# Designing a minibinder against histidinol-phosphatase

The target is a bacterial histidinol-phosphatase, an enzyme of histidine biosynthesis. The binder is a helical minibinder of 72 residues. All structures and binding effects described here come from computation, and none has been measured.

Target sequence: MTTSEISATVLAEVSRRLPLVLSAGKEAGQLTLRYFQQDNFTVEKKGDASPVTIADRSAEQLIRQRVAEHFPTDGIIGEEFGRTEGTSGFNWILDPIDGTKSFISGVPMYGTMVGVEFEGRSLAGLVYIPGLDEGVYASSGQGTFHFKGTSQPRRCFVSKKPQLSDGLFVTSQVDTFAKRGGQGAFEAVQKLAYITRTWGDCYGYMLVATGRAEVMIDPILNVWDAAAVQPIIEEAGGTFTDWNGVPTIHTGDAVATNGLVADEVLSITKRFPRTL

Starting binder: MKKKSRFERIKEIYDRAVAGEINYSEAFAENMGVFNSPPSEGDSGEDTAFFENEANAFKVMSALLDAAERRR

Structure prediction before any mutation:
């Protein structure tokens, strides 16, 4: 693995942003709870006024407002409102509701994700699960921290399980493996893993970062699904790569592991190049 | 027997970070623990307003980063 050195000045500037990553991300995630599991919420049959759409747009706008107030020269990339150009080289990469299927189903495993990159390299991130009031955050070189409620955040680490046959494999939507020609990868990993579950999306990455799962695989994902979780996994001592073992958020697939099972998993995923 | 004020706890965290005993994210995590704490018997009347203002957590972190820059 080859990386460019990140200057101390850039890392200090990432550290200056981390408090806002946490506060804006939590505030935005808490806002989504207004729409989560609400029986009295009315949705027009026409248009995009679904509860998840309103929550998603409101949460993204809130984060954008906070970033503009504190770091007006930073860029912002978000699913709902697209790209706002900046001049600092820093970009905030937003996924206000990751796990929309959990959200619309009333399952409290959806999360708000905020990533911070500098010139294409993801250097800080937050995953906040509003329905559980639980999350993880990290910045490059500084470690990953887990928090729940008002407790003090504590340093956390991936598990030490040495092989997939001892491990929990998590993923999001199983049919996405088939959609990119990777059904055989799912079947092979599932057969080798001790436990397989669909406790996925951002929640699956939090399970890996906190040592509760050993491997999370996404066959198809967007950059805003990956930006926050790469530093979170790496700073917890794990590995985050594409299916070819390249440590990037830009390929469109991902494997996150505790590190110890990485080669075993990648020997499988490398056999299934993207067909579409 | 008097409990430390929350400001005294912030000062101790700051000193450990400047000394290199903890990194900045560890200091931030500990500072959040202090900000989330109930008032201490050692606090002054002005301390309540400080710790109720979320922006002051950012100021504490910024001051630490500025101190590290000056040591270079």
């Amino acid at each position: 693995m080859t990386t460019s050195e990140i200057s101390a000045t850039v890392l200090a500037e990432v550290s200056r942003r981390l408090p806002l990553v946490l506060s804006a991300g939590k505030e935005a995630g808490q806002l989504t709870l207004r729409y989560f599991q609400q029986d009295n919420f009315t949705v027009e049959k026409k248009g995009d006024a679904s509860p998840v759409t309103i929550a998603d747009r409101s949460a993204e706008q809130l984060i954008r407002q906070r970033v503009a107030e504190h770091f007006p020269t930073d860029g912002i990339i978000g699913e709902e409102f697209g790209r706002t150009e900046g001049t600092s080289g820093f970009n905030w990469i937003l996924d206000p509701i990751d796990g929309t299927k959990s959200f619309i189903s009333g399952v409290p495993m959806y999360g708000t994700m905020v990533g911070v990159e500098f010139e294409g390299r993801s250097l800080a991130g937050l995953v906040y699960i509003p329905g559980l009031d639980e999350g993880v955050y990290a910045s490059s070189g500084q470690g990953t921290f887990h928090f729940k409620g008002t407790s003090q955040p504590r340093r956390c680490f991936v598990s030490k399980k040495p092989q997939l046959s001892d491990g929990l494999f998590v993923t999001s939507q199983v049919d996405t493996f088939a959609k990119r020609g990777g059904q055989g990868a799912f079947e092979a990993v599932q057969k080798l893993a001790y436990i397989t579950r669909t406790w996925g999306d951002c929640y699956g990455y939090m399970l890996v970062a906190t040592g509760r799962a050993e491997v999370m695989i996404d066959p198809i994902l967007n950059v805003w699904d990956a930006a926050a979780v790469q530093p979170i996994i790496e700073e917890a001592g794990g590995t985050f790569t594409d299916w070819n073992g390249v440590p990037t958020i830009h390929t469109g697939d991902a494997v996150a592991t505790n590190g110890l099972v990485a080669d075993e998993v990648l020997s499988i995923t490398k056999r299934f190049p993207r067909t579409l | 027997m008097k409990k430390k004020s929350r400001f005294e706890r912030i000062k101790e965290i700051y000193d450990r970070a400047v000394a290199g005993e903890i990194n900045y994210s560890e200091a931030f995590a500990e500072n959040m623990g202090v900000f989330n704490s109930p008032p201490s018997e050692g606090d002054s009347g002005e301390d309540t307003a400080f710790f109720e203002n979320e922006a002051n957590a950012f100021k504490v972190m910024s001051a630490l980063l500025d101190a590290a820059e000056r040591r270079r």

The site on the target has two neighboring parts: a helix running through Ala12 to Lys26, and a patch of strands and loops between Tyr137 and Arg155. In the starting model, the binder's helix 2 and the loop before it lie mainly against the strands and loops, while its helix 4 lies against the target helix. Each trial mutates the binder and is compared with the incumbent, the best design up to that point.

## 1. S25I and D66Q

S25I with D66Q is predicted to destabilize the complex severely. In the starting binder, Ser25 on helix 2 hydrogen-bonds to target Ser139, and Asp66 on helix 4 forms a salt bridge with target Arg16. Isoleucine has no hydroxyl and glutamine no charge, so both interactions are at risk. The variant has no reliable docked model, and either mutation could be responsible.

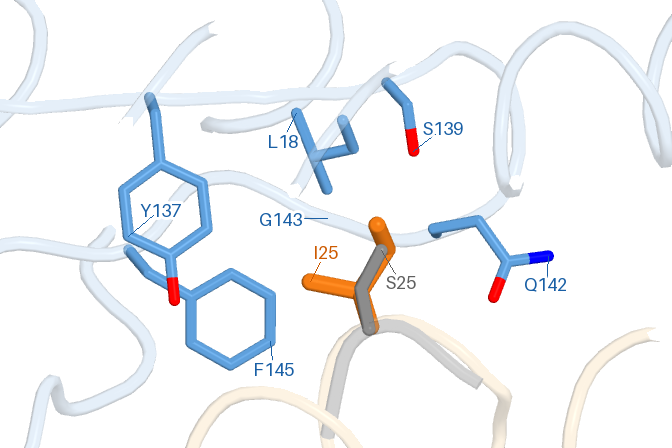
S25I overlaid on the incumbent's pose near target Ser139, Gln142 and Phe145, with the old side chain gray, the new one orange and target residues blue. In every panel, a dashed line is a polar contact in that particular model; a bond that most other predictions lack is treated as absent in the text.

## 2. S40D and F58P

Together, S40D and F58P are expected to hurt. Binder position 40 sits in a loop and makes no lasting contact as either residue. On helix 4, Phe58 packs against target Pro19 and Leu20, whereas Pro58 meets target Lys26 in a shifted pose. Binder Tyr24 moves against the target helix, and hydrogen bonds to target Gln142 and Ser139 are lost. Proline is the likelier cause, since it removes a large nonpolar ring and tends to distort helices.

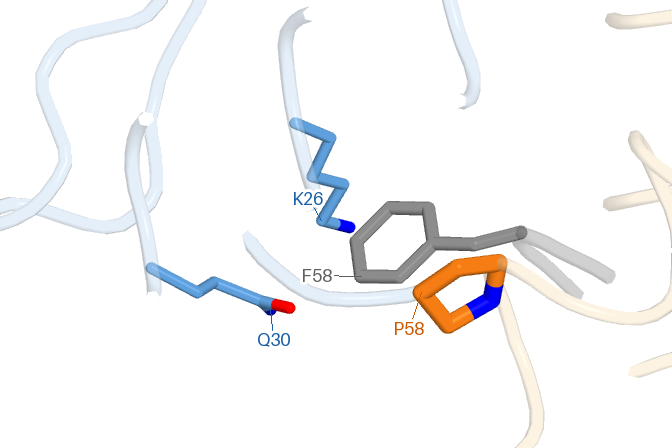
F58P near target Lys26 and Gln30, with the old binder overlaid on the new pose.

## 3. Y24K and N36D

The pair Y24K and N36D is expected to hurt badly. Binder Tyr24 bonds to target Gln142 through its backbone, and binder Asn36, further along helix 2, hydrogen-bonds to the backbone of target Thr150. Lysine replaces a ring with a flexible, charged chain, and aspartate lacks asparagine's hydrogen-bond donor. Either might matter, but the variant's placement is too uncertain to tell.

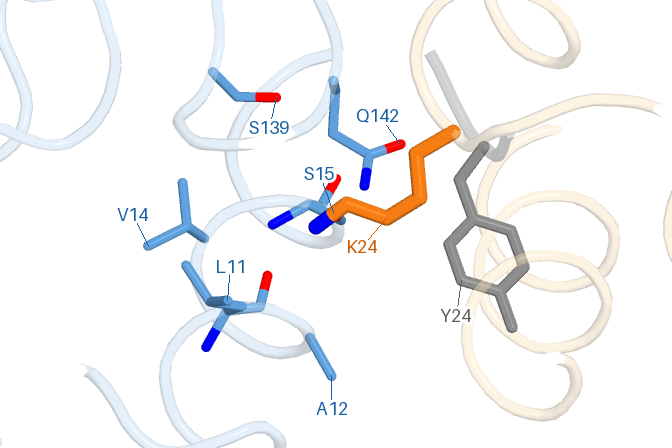
Y24K overlaid on the incumbent's pose, near target Ala12, Ser15 and Gln142.

## 4. E26D and A29V

A large destabilization is predicted for E26D with A29V. Both positions are on the binder's helix 2: Glu26 lies on target Phe145 and pairs with Arg155, while Ala29 fits against target Phe145 and Pro153. Aspartate has less reach, and branched valine may crowd a spot that suits a methyl group. These remain inferences, as no dependable pose emerges.

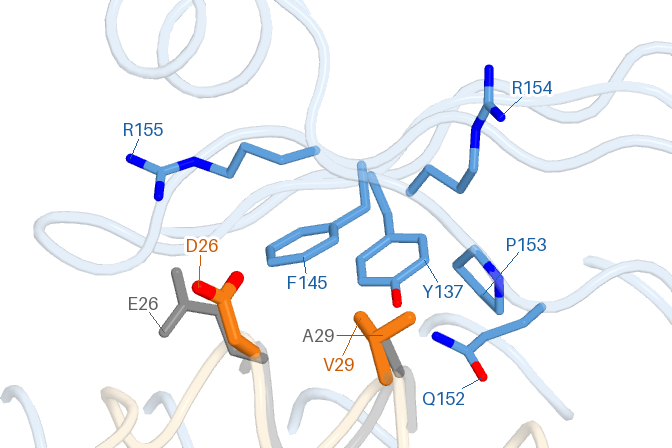
A29V and E26D overlaid on the incumbent's pose, near target Phe145, Pro153 and Arg155.

## 5. N23Q and E26L

Combining N23Q and E26L is predicted to destabilize the complex greatly. Binder Asn23, in the loop before helix 2, hydrogen-bonds to the backbone of target Gln142, and the longer glutamine may misplace that amide. Leucine at 26 could still cover target Phe145 but cannot form the salt bridge with Arg155. The model settles on no clear binding mode.

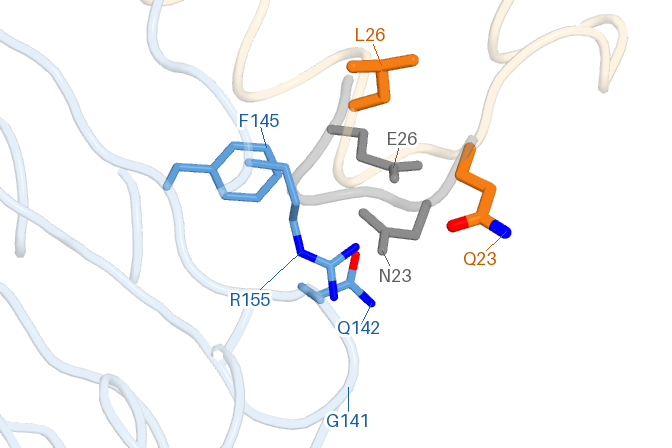
E26L and N23Q beside target Gln142, Phe145 and Arg155.

## 6. N23H and A29N

N23H and A29N are expected to do serious harm. Histidine changes the shape of the binder residue that bonds to the backbone of target Gln142. Asparagine puts a larger, polar group where binder Ala29 meets the nonpolar rings of target Phe145 and Pro153. Both are plausible mismatches, and without a trustworthy pose they cannot be separated.

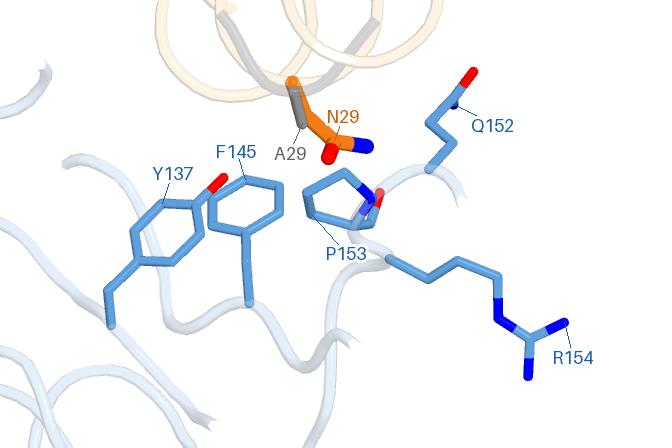
A29N overlaid on the incumbent's pose, near target Tyr137, Phe145 and Pro153.

## 7. Y24F and L65I

Y24F with L65I is predicted to stabilize the complex strongly. Binder Phe24 keeps the backbone hydrogen bond to target Gln142 and now packs on target Ala12 and Ser15. On helix 4, Ile65 covers target Ser15 and Arg16, as leucine did. Elsewhere, binder Phe28 gains contact with target Leu18, and binder Glu69 with target Ala12.

The binder appears to sit more snugly against the target helix, though neither mutation can be credited alone. Both are carried forward in the new incumbent.

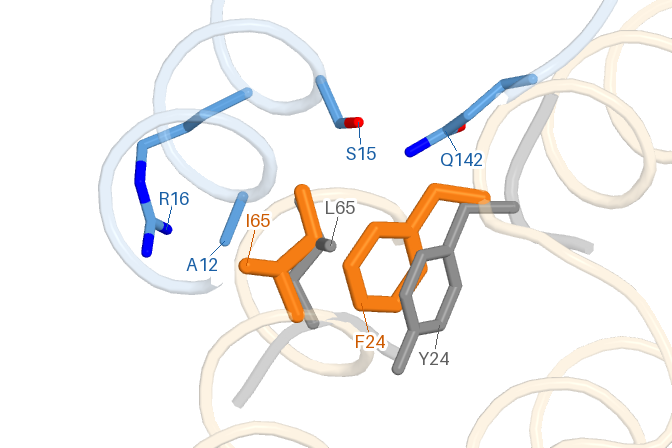
L65I and Y24F beside target Ala12, Ser15, Arg16 and Gln142.

## 8. F58S and D66W

Introducing F58S and D66W is expected to hurt considerably. In the incumbent, binder Phe58 covers target Pro19, Leu20, Ser23 and His70, whereas serine only grazes Ser23. Binder Trp66 rests on target His70 and gives up the salt bridge to Arg16. The pose shifts, breaking the hydrogen bonds from binder Asn23 and Ser25 to target Gln142 and Ser139, respectively. Losing both a nonpolar anchor and a charge pair on helix 4 probably unsettles helix 2 as well.

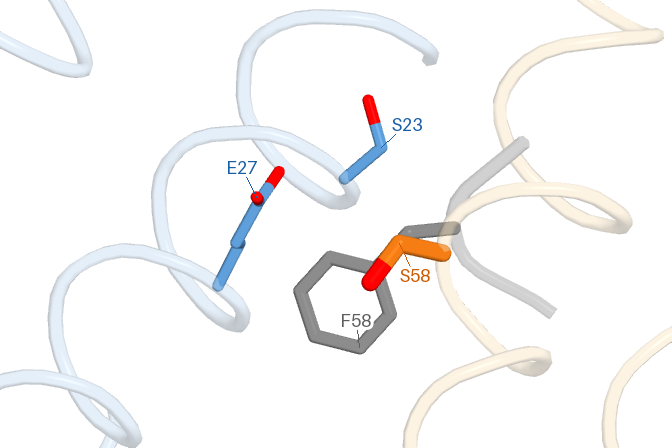
F58S near target Ser23 and Glu27, with the old binder overlaid on the new pose.

## 9. F24Y and S25L

F24Y and S25L together are expected to help. Binder position 24 returns to tyrosine, which packs on target Ser15 and Gln142 and retains the backbone bond. Binder Leu25 gives up serine's hydrogen bonds but spreads across target Leu18, Tyr137, Ala138, Ser139, Gln142 and Phe145, suggesting that it fills a partly nonpolar pocket.

On helix 4, Glu54 gains a salt bridge to target Lys26, and Phe58 and Met61 reach target Leu22, although binder Phe28 and Met32 lose some packing on the target helix. The gain belongs to the pair, and this design, still carrying Ile65, becomes the incumbent.

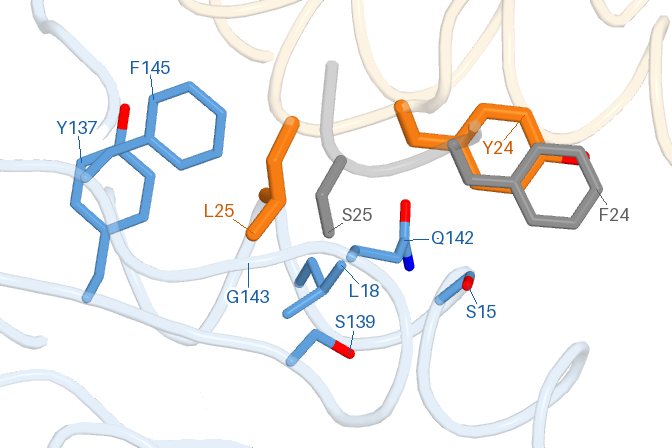
S25L and F24Y among target Ser15, Leu18, Tyr137, Gln142 and Phe145.

## 10. E26D and E54R

With E26D and E54R, the complex is predicted to be much less stable. Binder Asp26 still pairs with target Arg155 but no longer packs on Phe145, so glutamate seems to offer useful length as well as charge. Binder Arg54 loses the salt bridge with target Lys26 and finds no lasting partner, as might be expected of like charges.

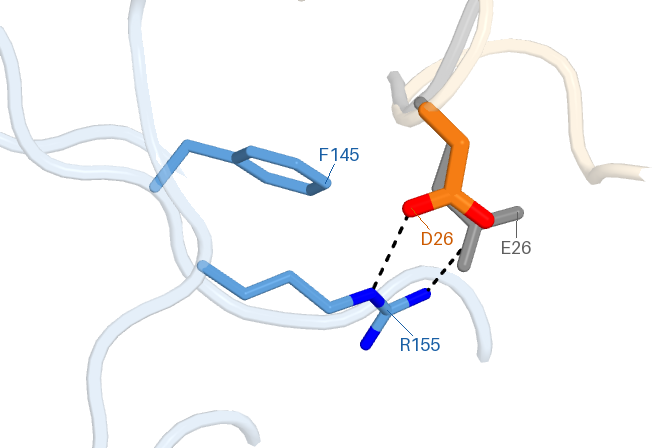
E26D beside target Phe145 and Arg155.

## 11. E54F and D66Y

E54F plus D66Y is expected to hurt substantially. The mutations replace the helix 4 carboxylates that pair with target Lys26 and Arg16 with uncharged rings. No credible pose is found, which fits the idea that this basic flank of the target favors acidic partners.

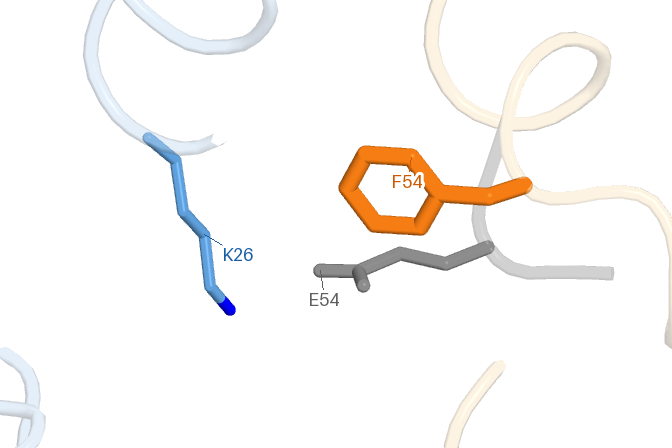
E54F beside target Lys26.

## 12. E30Q and I65R

The prediction for E30Q with I65R is a sharp destabilization. Binder Glu30, on helix 2, only brushes target Gln152, while binder Ile65 packs on target Ser15, Arg16 and Pro19. Arginine at 65 would bring a long, positive side chain up against target Arg16. That makes it the stronger suspect, though the variant cannot be placed reliably.

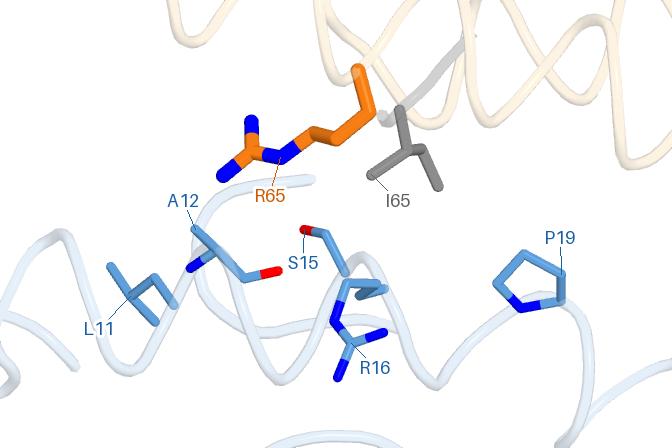
I65R near target Ser15, Arg16 and Pro19.

## 13. L25A and I65F

L25A and I65F are jointly expected to hurt a great deal. Binder Ala25 touches only target Gln142 and Phe145, offering neither leucine's bulk nor serine's hydroxyl. Binder Phe65, despite its size, makes just glancing contact with target Ser15. Binder Met61 also loses target Leu22, and Glu69 loses target Ala12. The ring probably fits poorly where a branched aliphatic side chain sits well.

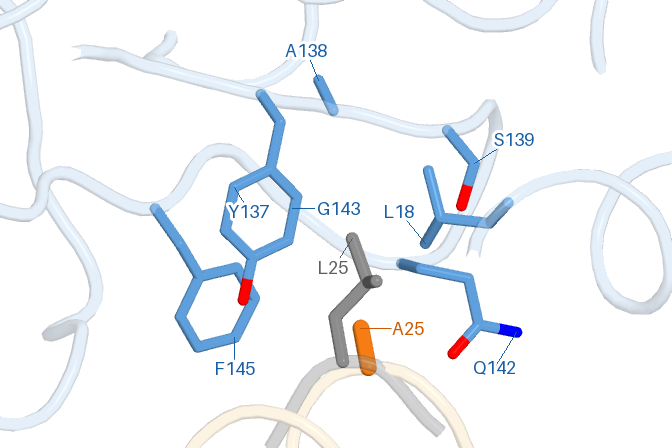
L25A near target Leu18, Tyr137, Gln142 and Phe145.

## 14. L25S and S62D

L25S with S62D is predicted to leave stability essentially unchanged. Binder Ser25 trades leucine's broad packing for hydrogen bonds to target Ser139 and Gln142. On helix 4, Ser62 only skims target Pro19, but Asp62 forms a salt bridge with target Arg16. Binder Phe28 regains target Leu18 and Pro19, while binder Glu54 loses target Lys26 and Phe58 loses target Leu22. Gains and losses may offset each other, and the incumbent stays.

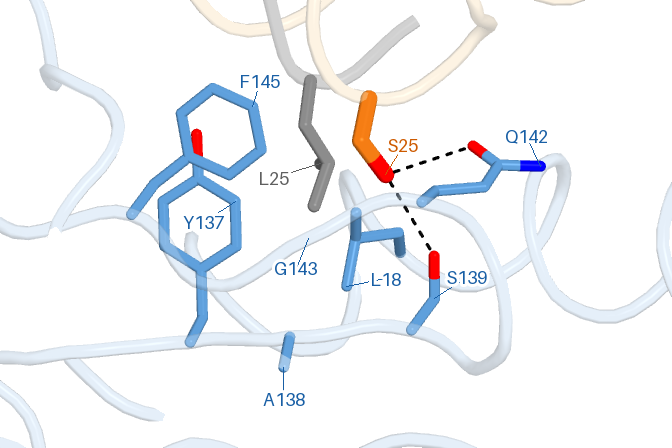
L25S near target Leu18, Ser139, Gln142 and Phe145.

## 15. L25Y and D66E

Pairing L25Y with D66E is predicted to destabilize the complex markedly. Tyrosine may be too large for the pocket that binder Leu25 occupies between target Leu18 and Phe145. Glutamate keeps the charge of binder Asp66 but could alter its geometry toward target Arg16. With no convincing pose, neither explanation is confirmed.

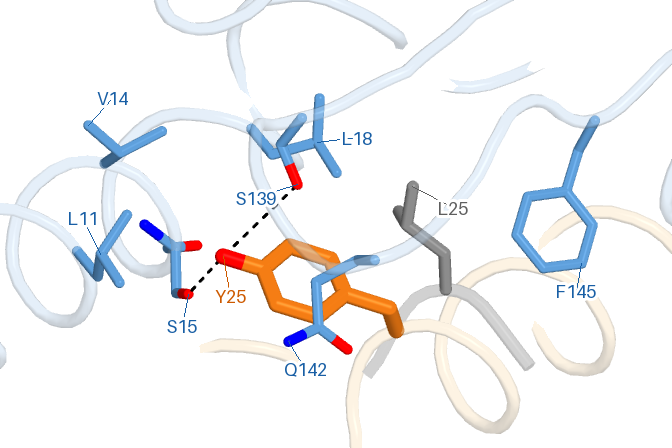
L25Y near target Ser15, Leu18, Gln142 and Phe145.

## 16. N23I and F28W

N23I and F28W are expected to hurt heavily. Binder Ile23 still touches target Gln142 but cannot make asparagine's hydrogen bond. On helix 2, Trp28 keeps target Leu22 and exchanges Tyr137 for Pro19. Binder Tyr24 gains a hydrogen bond to target Ser15 but loses its backbone bond to Gln142, and binder Leu25 loses target Ala138 and Ser139. The start of helix 2 seems to loosen, through the missing amide, the bulkier ring or both.

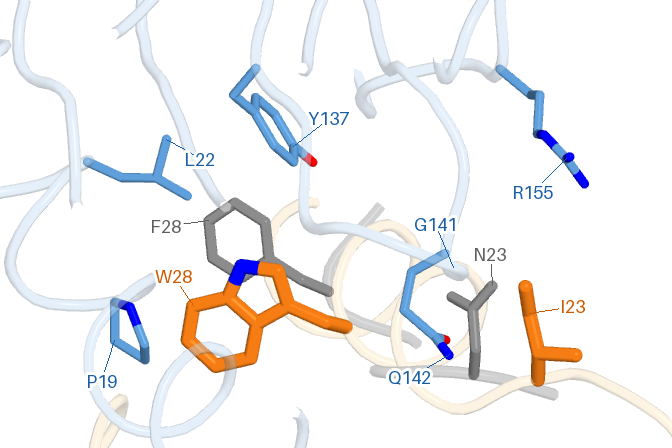
F28W and N23I near target Pro19, Leu22, Tyr137 and Gln142.

## 17. L25E and E54Y

For L25E with E54Y, a major destabilization is predicted. Glutamate at binder position 25 would bury a charge near target Tyr137 and Phe145, and tyrosine at 54 cannot form a salt bridge with target Lys26. The variant has no well-defined pose, so the cause remains uncertain.

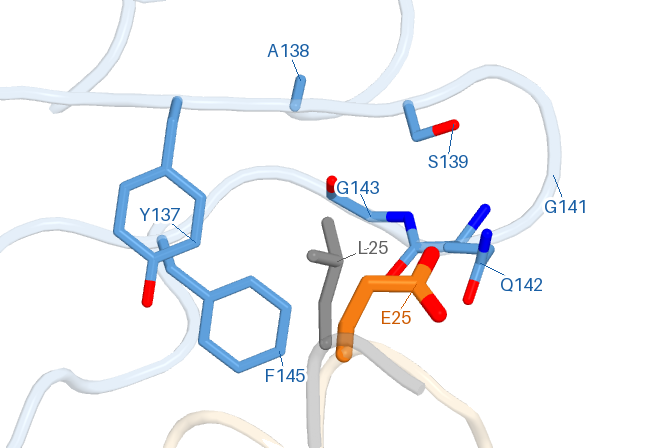
L25E overlaid on the incumbent's pose, near target Tyr137, Ser139, Gln142 and Phe145.

## The final design

The best design is the one from trial 9, which differs from the start by S25L and L65I. Its interface is modelled with confidence, and it is predicted to form a much more stable complex than the starting binder.

Final binder: MKKKSRFERIKEIYDRAVAGEINYLEAFAENMGVFNSPPSEGDSGEDTAFFENEANAFKVMSALIDAAERRR

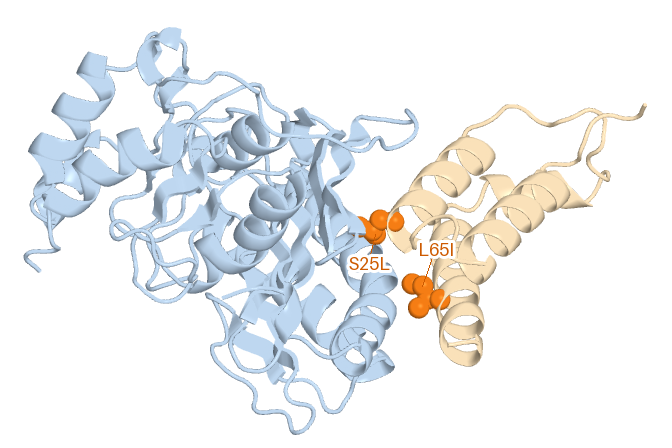
The final complex, with the target pale blue, the binder pale orange and the side chains that differ from the start as orange spheres.

## What this target wants

Because mutations came in pairs, preferences at single positions are inferred. Against the target's strands and loops, the predictions favor binder Asn23 and an aromatic residue at 24 to hold target Gln142. Position 25 suits leucine for packing or serine for hydrogen bonding. Further along, they favor Glu26 to reach both target Phe145 and Arg155, Phe28 against target Leu22 and Tyr137, a small Ala29 against target Pro153, and Asn36 at the backbone of target Thr150.

Along the target helix, the predictions favor a nonpolar face of binder Phe58, Met61 and Ile65, flanked by acidic residues: Asp66 for target Arg16 and Glu54 for target Lys26. Aspartate at 62 can also reach Arg16, with no net gain shown.

They disfavor positive charge at 54 or 65, aromatic rings in place of the helix 4 acids, proline or serine at 58, and larger residues at 28 or 29. At position 25, the designs carrying alanine, isoleucine, tyrosine or glutamate are all predicted to bind far more weakly.